Target: LytTR family transcriptional regulator DNA-binding domain-containing protein from Limosilactobacillus.

Target sequence, possibly a single domain: MNVNFSNILYISTTKFPHKLKIVTSNGQGEFSGDIKTIEQNYPLFFKASQSSLINLQNVETINTKKRLIKFSNNDYLKYSRSRSKELNNLYKSSQ

Starting nanobody, numbered sequentially along the chain: DVQLQASGGGSVQAGGSLRLSCVASQNISRFRALGWYRQVPGSQRERVALIFFGRPTYAGSVEGRFTISRDNAKNSIYLQMNNLKPEDSAVYYCRAVTRNDYWGQGTQVTVSS

The two are predicted to dock like this:
Amino acid sequence: MNVNFSNILYISTTKFPHKLKIVTSNGQGEFSGDIKTIEQNYPLFFKASQSSLINLQNVETINTKKRLIKFSNNDYLKYSRSRSKELNNLYKSSQ
Amino acid sequence: DVQLQASGGGSVQAGGSLRLSCVASQNISRFRALGWYRQVPGSQRERVALIFFGRPTYAGSVEGRFTISRDNAKNSIYLQMNNLKPEDSAVYYCRAVTRNDYWGQGTQVTVSS
Repeated sequence: MNVNFSNILYISTTKFPHKLKIVTSNGQGEFSGDIKTIEQNYPLFFKASQSSLINLQNVETINTKKRLIKFSNNDYLKYSRSRSKELNNLYKSSQ
Repeated sequence: DVQLQASGGGSVQAGGSLRLSCVASQNISRFRALGWYRQVPGSQRERVALIFFGRPTYAGSVEGRFTISRDNAKNSIYLQMNNLKPEDSAVYYCRAVTRNDYWGQGTQVTVSS
């Protein structure tokens, strides 16, 4: 995967097995892979749910009541309840 | 459960240098937020330096004088403090953030004029 990490907003699953969506500040694409493998090889991502990895540095806001992450392109991702404490601790530490 | 052991504090004259160390009981390579904070009695802890997803940031009052670093092989976080000033006197705490907040016990830095 040959994209600049700072431009990546998130990577998520698609309806097709082993096909992931990557969304950047400049657009989006699809590629073959699995969330688990990407997480293992690219530790700078934060796993927000079983279906998604995010670049926490590019999060615009977090709605803790609805468990929604908003990105600069106005996309939203829901994060899992089990990830809430770590996500919120990390996000607060960056502000 | 992660334990953090801070050391390296002491007394120094203004203009001097100190290097703080913080050793973790577990592998720190998985921590995405590692930092140093300081506290003067009667005040809240303030952030001094933070490595956040590999990128260091600093409080404005210490930028250019302090450097945070990490050594994953030694499970250690460091704060190099140069050109120290009396207002840098405080208890310095290291912090590691995962699902939980982990804090070191603190190490006293005293800078005399």

All structures here are modelled, so every binding effect is a prediction rather than a measurement.

## Mutant 1

Could Phe53Ser, in CDR2, boost the binder's predicted affinity for the target?

Result: Yes, a large gain is predicted. The starting design has no reliable pose, whereas the mutant docks with Ser53 hydrogen-bonded to target Asn55, resting against Leu56 and forming a backbone hydrogen bond with Gln57. A small polar side chain probably lets CDR2 approach a surface that a phenyl ring would crowd. This mutant becomes the reference, the design on which further mutations are made.

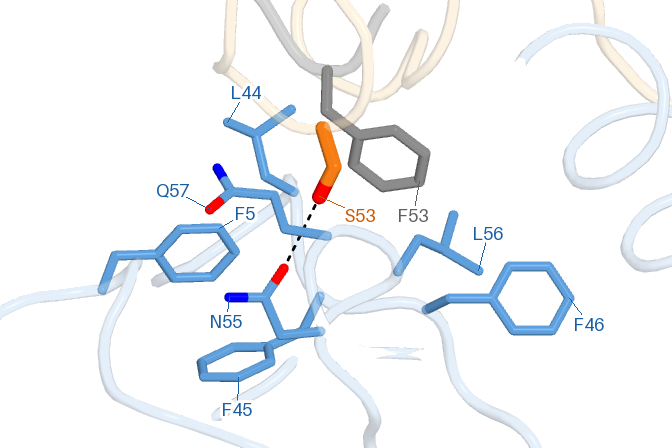
Phe53Ser near target Asn55, Leu56 and Gln57, with the old side chain gray, the new one orange and target residues blue. The close-ups each come from a single predicted structure, whose polar contacts are dashed; the text goes by what most predictions agree on, which may be fewer bonds.

## Mutant 2

Would the CDR3 mutant Val97Trp outcompete the reference for the target?

Result: No, it is predicted to lose by a wide margin. Val97 sits against Asn89, Leu90 and Ser93 on a target helix, and with tryptophan there the model finds no dependable pose. The indole is probably too large for a spot that compact valine fills. Val97 stays.

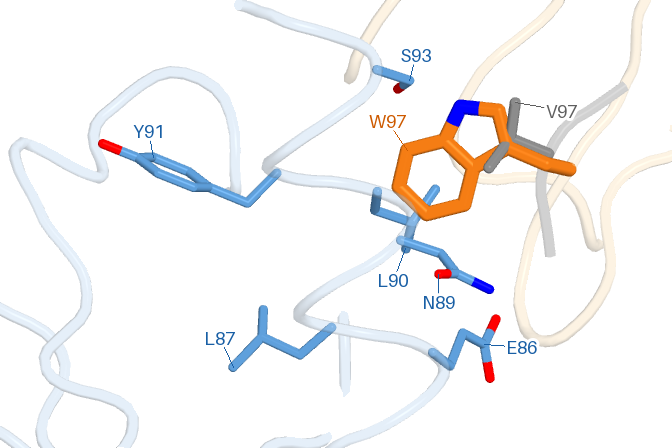
Val97Trp laid onto the earlier pose, near target Asn89, Leu90 and Ser93.

## Mutant 3

What's the verdict on Ser53Gly + Arg95Phe?

Result: Unfavourable, with much weaker predicted binding. The binder adopts a different pose, in which Gly53 has no lasting contact in place of serine's links to target Asn55, Leu56 and Gln57. In CDR3, Arg95 grazes target Ser93, while Phe95 grazes Leu44 instead. Losing the serine hydroxyl is a plausible cause, but the mutations are not tested separately. Both are dropped.

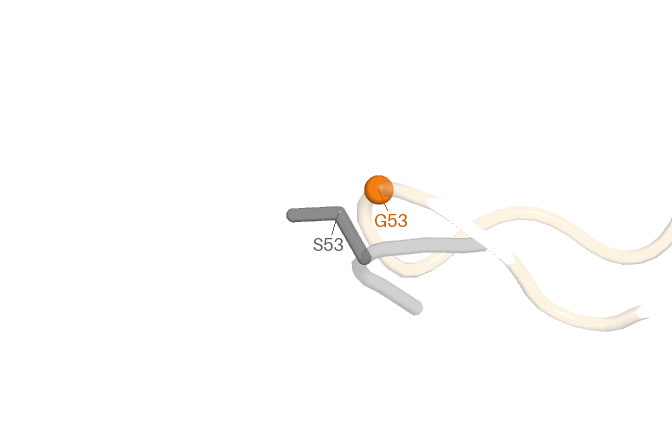
Ser53Gly with the old binder laid onto the new pose and no target residue near enough to draw.

## Mutant 4

Could Phe31Arg + Gly54Ala, in CDR1 and CDR2, strengthen modelled binding?

Result: No, the pair is predicted to reduce it. In the reference, Phe31 brushes target Leu44, and Gly54 brushes Leu44 and Gln57. The mutant docks differently: Arg31 hydrogen-bonds to the backbone of target Val59 and leans on Ser94, while Ala54 just reaches Leu90. The new hydrogen bond apparently does not make up for the shift, and neither mutation is kept.

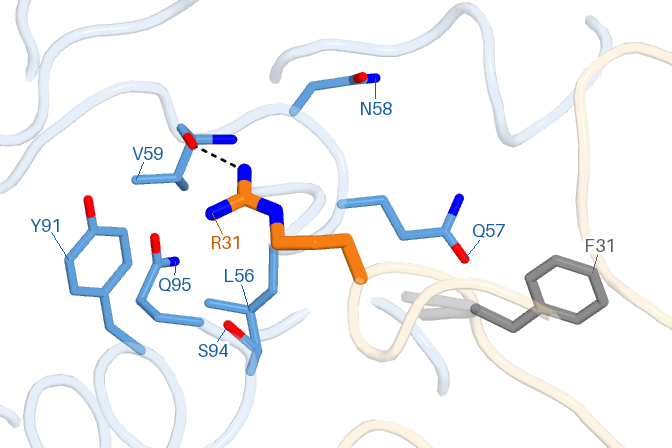
Phe31Arg with the old binder laid onto the new pose, near target Val59 and Ser94.

## Mutant 5

Would Arg32Lys + Thr98Gly, in CDR1 and CDR3, outcompete the reference?

Result: Yes, the prediction is that it would. Lys32 keeps arginine's hydrogen bond to the backbone of target Pro43 and its packing against Leu44, Leu56 and Leu90. It gives up the Phe46 contact, the hydrogen bond to the Phe45 backbone and a salt bridge with Glu86, but also escapes the nearby positive charge of target Arg83.

Gly98 keeps threonine's backbone hydrogen bond to target Asn89. Less repulsion at 32 or less bulk at 98 could explain the gain. The pair enters the reference together.

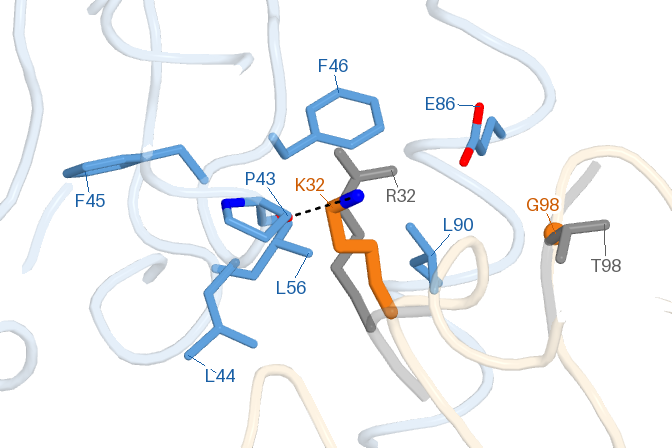
Arg32Lys + Thr98Gly with target Pro43, Leu44, Leu56, Glu86 and Leu90.

## Mutant 6

What's the verdict on Phe52Leu, in CDR2?

Result: Unfavourable, with a steep fall in predicted binding. Phe52 lies across target Leu56, Leu90 and Ser94, linking a loop to the helix. The leucine mutant has no reliable pose. With these neighbouring binder residues, the smaller side chain may leave too much of that surface uncovered. The reference keeps Phe52.

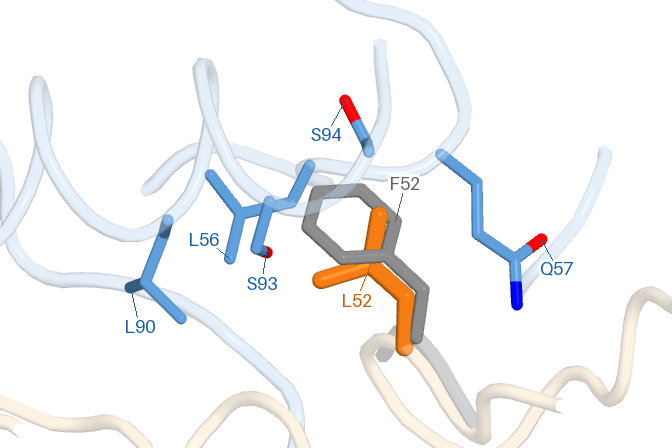
Phe52Leu laid onto the earlier pose, near target Leu56, Leu90 and Ser94.

## Mutant 7

Could Lys32Arg + Phe52Ile improve the binder's predicted hold on the target?

Result: No, the pair is expected to weaken binding greatly. No convincing pose remains to support the contacts that Lys32 and Phe52 both make with target Leu56 and Leu90. Arg32 is compatible with docking in mutant 1, so suspicion falls on replacing the flat ring with branched isoleucine, though this is not isolated. The reference is unchanged.

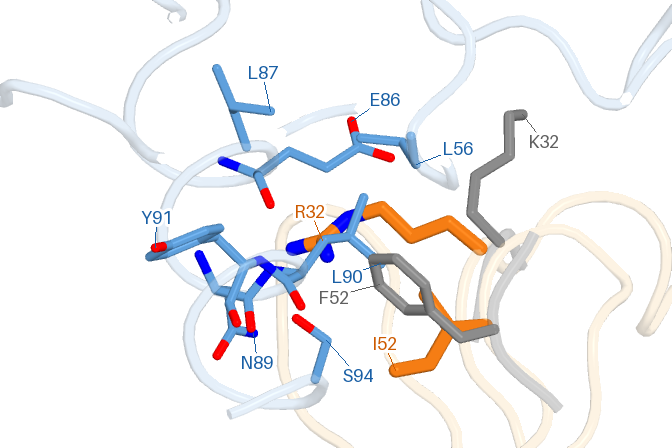
Lys32Arg + Phe52Ile laid onto the earlier pose, near target Leu56, Glu86, Leu90 and Ser94.

## Mutant 8

Would Phe52Val + Gly54Arg + Arg55Tyr + Arg95Asn outcompete the reference?

Result: No, it is predicted to lose badly, and its pose is uncertain. Valine offers less surface than Phe52 to target Leu56 and Leu90, while arginine adds bulk and charge where Gly54 skims Leu44 and Gln57. The mutant also replaces binder Arg55, which rests on target Gln57, and Arg95, which grazes Asn89 and Ser93. No single culprit can be named, and the set is discarded.

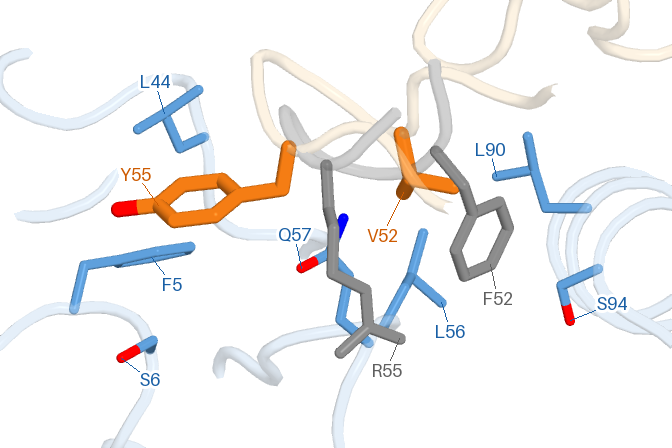
Arg55Tyr and Phe52Val with target Leu56, Gln57, Leu90 and Ser94.

## Mutant 9

What's the verdict on Ala33Val + Arg55Pro + Arg99Lys + Asp101Leu?

Result: Unfavourable, with far weaker predicted binding and no settled pose. Leucine cannot reproduce the side-chain hydrogen bonding of Asp101, which engages target Asn89, and proline may distort CDR2 where Arg55 meets Gln57. Lys99 retains the positive charge that Arg99 holds close to target Lys85. Valine enlarges Ala33, in CDR1, where it lightly touches target Leu90 and Ser93. These effects cannot be separated, and none of the mutations is kept.

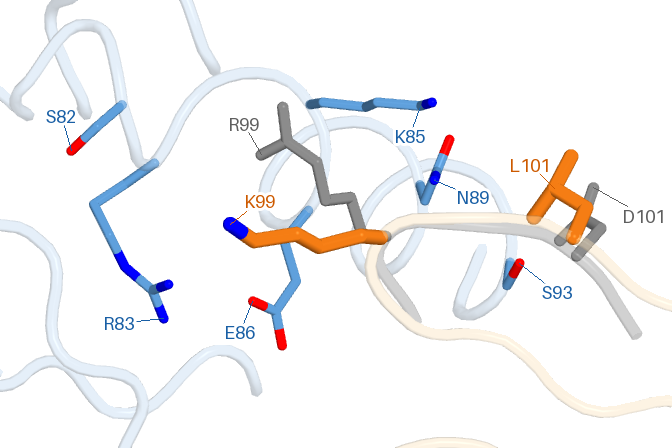
Arg99Lys and Asp101Leu with target Lys85 and Asn89.

## Mutant 10

Could Arg55Lys, in CDR2, raise the computed affinity?

Result: No, predicted binding stays about level. Lysine rests against target Gln57 just as arginine does. Both are long, flexible and positively charged, so this contact seems not to need arginine's guanidinium group. The reference keeps Arg55.

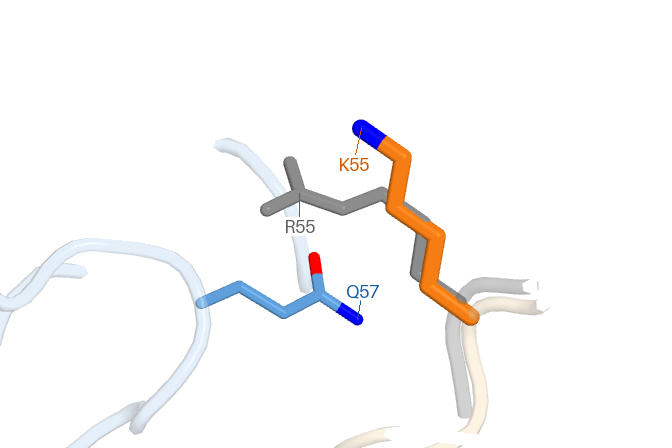
Arg55Lys beside target Gln57.

## Mutant 11

Would Lys32Leu + Ala33Leu + Phe52Leu + Arg99Tyr outcompete the reference?

Result: Yes, it is expected to. Leu32 loses lysine's hydrogen bond to target Pro43 but packs against Leu44, Phe46, Leu56 and Leu90, a hydrophobic patch that should suit an uncharged side chain. Leu33 settles on target Ser93 and Ser94, where alanine only brushes the helix. Tyr99 keeps the contact with target Lys85 without arginine's like charge.

Leu52 gives up target Leu90, keeps Leu56 and Ser94, and adds a backbone hydrogen bond to Gln57. Binder Ser53 now reaches target Phe5 and hydrogen-bonds to the Leu44 backbone, while Arg95 hydrogen-bonds to Ser93.

Phe52Leu alone is strongly unfavourable in mutant 6, so its effect depends on context. Perhaps Leu32 and Leu33 supply the packing that the ring otherwise provides. All four mutations enter the reference, with the credit belonging to the combination.

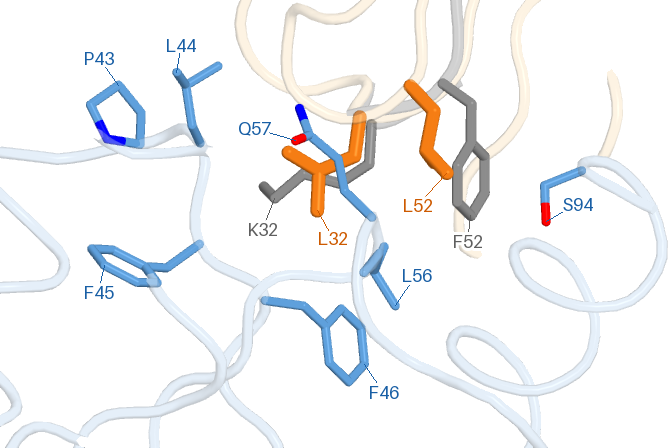
Lys32Leu and Phe52Leu with target Leu44, Phe46, Leu56, Gln57 and Ser94.

## Mutant 12

What's the verdict on Leu32Phe + Ser53Thr + Gly98Ser + Asn100Ile?

Result: Unfavourable, as predicted binding drops sharply and no clear pose emerges. Added bulk could crowd Leu32's hydrophobic patch, Ser53's place among target Phe5, Leu44 and Gln57, or Gly98's approach to Asn89. Isoleucine also lacks the amide of CDR3's Asn100, which hydrogen-bonds to target Lys85. Any of these may contribute, and the reference stands.

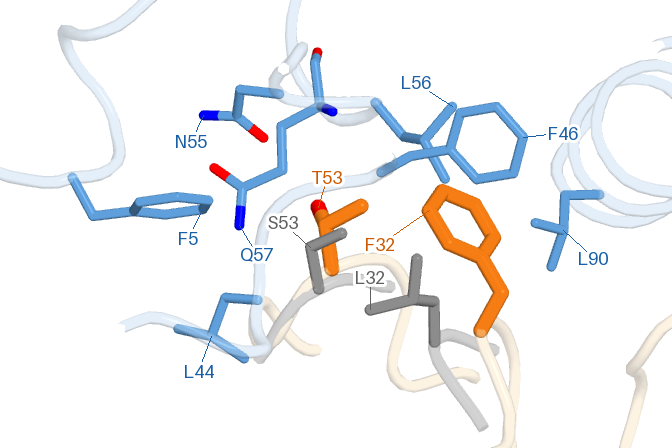
Leu32Phe and Ser53Thr laid onto the earlier pose, near target Phe5, Leu44, Phe46, Gln57 and Leu90.

## Mutant 13

Could Gly98Val, in CDR3, tighten modelled binding?

Result: No, a large loss is expected. The backbone hydrogen bond to target Asn89 disappears, and Val98 only grazes Glu86 and Leu90. Neighbouring Val97 loses its packing on Asn89 too, suggesting that the loop is displaced. Similarly sized threonine keeps the hydrogen bond in an earlier design, so polarity or the surrounding sequence probably matters along with bulk. Gly98 stays.

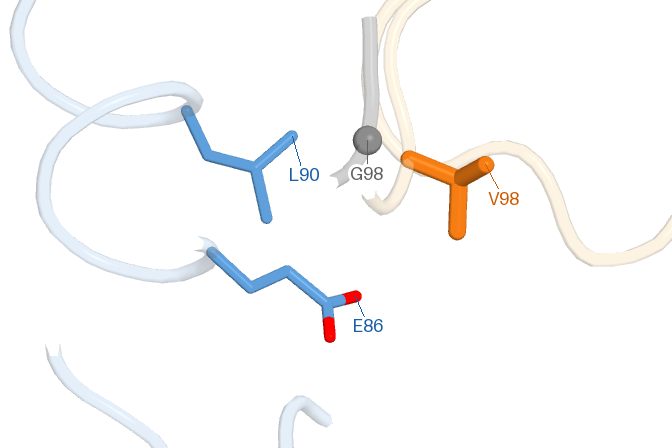
Gly98Val near target Glu86 and Leu90.

## Mutant 14

Would the CDR1 mutant Leu32Trp outcompete the reference?

Result: No, it is predicted to fall far behind. Leu32 nestles among target Leu44, Phe46, Leu56 and Leu90, but the tryptophan mutant cannot be placed with confidence. Since flexible arginine and lysine also dock here, the obstacle is probably the broad, rigid ring rather than length. Leu32 is retained.

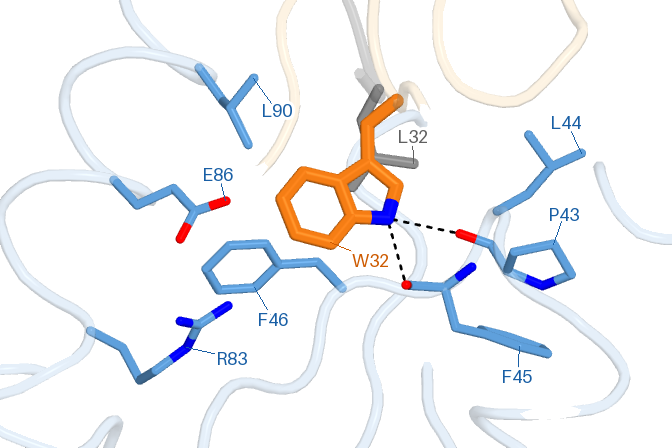
Leu32Trp with target Leu44, Phe46 and Leu90.

## Mutant 15

What's the verdict on Arg95Lys, in CDR3?

Result: Neutral, with predicted binding about the same. Arginine's hydrogen bond to target Ser93 fades to a light touch. Meanwhile, binder Leu33 gains packing on target Leu90, and Asp101 gains a hydrogen bond to Asn89, which may offset the loss. The reference keeps Arg95.

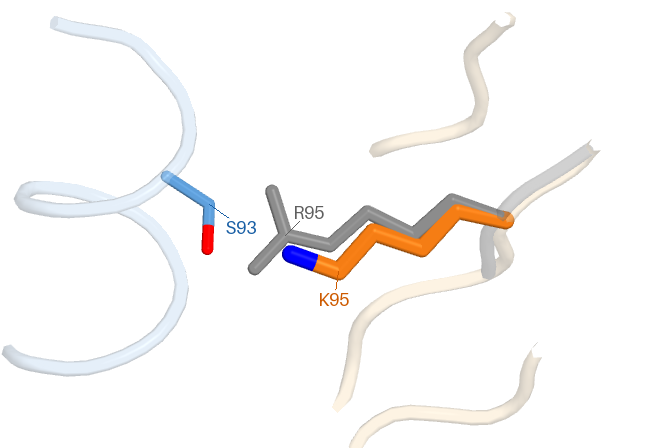
Arg95Lys beside target Ser93.

## Mutant 16

Could Gly54Phe + Val97Trp + Gly98Arg + Tyr99Lys boost predicted affinity?

Result: No, the set is predicted to reduce binding severely, leaving no trustworthy pose. Large side chains replace Gly54 beside target Leu44 and Gln57, and Val97 and Gly98 against the helix at Asn89. Lys99 brings positive charge back to the position facing target Lys85. Val97Trp is damaging alone in mutant 2 and might suffice here. All four are dropped.

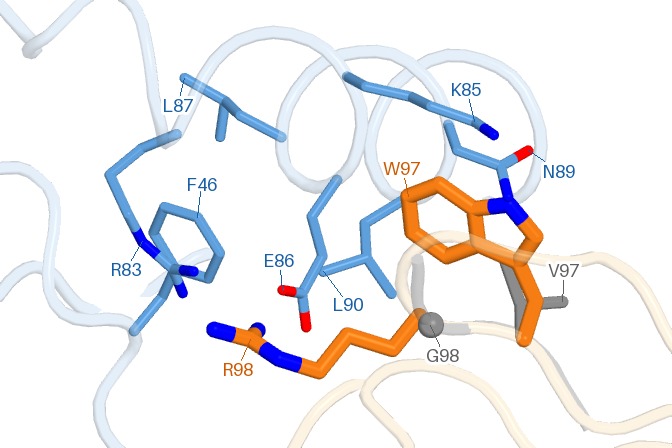
Val97Trp and Gly98Arg laid onto the earlier pose, near target Glu86, Asn89 and Leu90.

## Mutant 17

Would Leu52Gln + Gly54Asn + Gly98Val + Tyr99Lys outcompete the reference?

Result: No, a heavy loss is predicted, with no dependable pose. Glutamine puts a polar amide where Leu52 packs on target Leu56 and Ser94, and asparagine adds a side chain at Gly54. Lys99 may repel target Lys85. Because Gly98Val alone is very costly on this same reference, little can be concluded about the other mutations. None is carried forward.

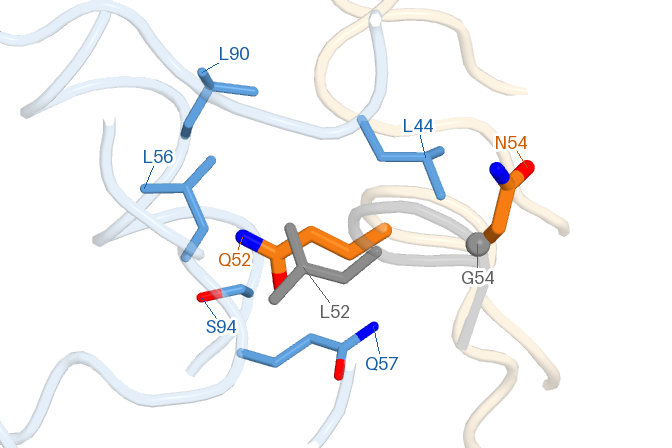
Leu52Gln and Gly54Asn laid onto the earlier pose, near target Leu44, Leu56, Gln57 and Ser94.

## Mutant 18

What's the verdict on Gly98Tyr, in CDR3?

Result: Unfavourable, with much weaker modelled binding. Glycine's backbone hydrogen bond to target Asn89 is lost, and tyrosine makes no persistent contact in return. Binder Val97 also loses its packing on target Ser93, and Leu52 its backbone hydrogen bond to Gln57. The ring seems to unsettle the interface well beyond its own loop, and Gly98 stays.

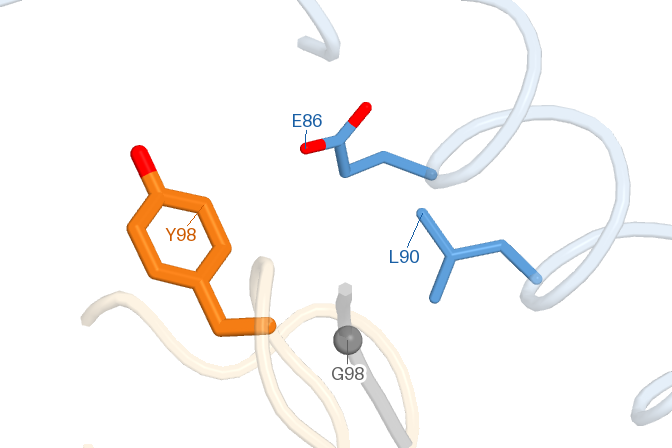
Gly98Tyr near target Glu86 and Leu90.

## The overall best design

Mutant 11 is the best design, with a confidently modelled interface and far stronger predicted binding than the start. It carries Arg32Leu + Ala33Leu + Phe52Leu + Phe53Ser + Thr98Gly + Arg99Tyr.

Final sequence: DVQLQASGGGSVQAGGSLRLSCVASQNISRFLLLGWYRQVPGSQRERVALILSGRPTYAGSVEGRFTISRDNAKNSIYLQMNNLKPEDSAVYYCRAVGYNDYWGQGTQVTVSS

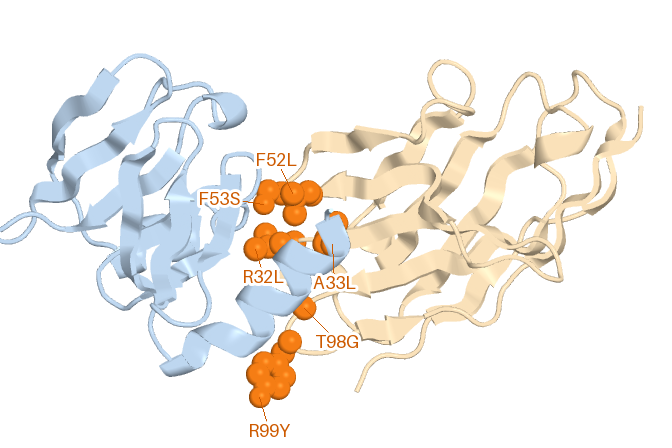
The whole final complex, with the target pale blue, the binder pale orange and side chains that differ from the start as orange spheres.

## What this target wants from a binder

The predictions favour moderately sized hydrophobic side chains over the target's Leu44, Phe46, Leu56 and Leu90 patch and the adjoining helix. Binder Leu32 fills the patch, Leu52 covers Leu56 and Ser94, and Leu33, Leu50 and Val97 lie along the helix. Leucine at 52 is favoured only in combination with the accompanying changes at 32, 33 and 99.

They also favour small residues where the binder's backbone meets the target: Ser53 at Gln57, the clearest single gain, and Gly98 at Asn89. Facing target Lys85, the best design uses uncharged Tyr99 and Asn100, though neither is tested alone. Binder positions 55 and 95 accept arginine or lysine about equally.

The predictions argue against tryptophan at binder position 32 or 97, phenylalanine at 53, valine or tyrosine at 98, and swapping Phe52 for leucine on its own.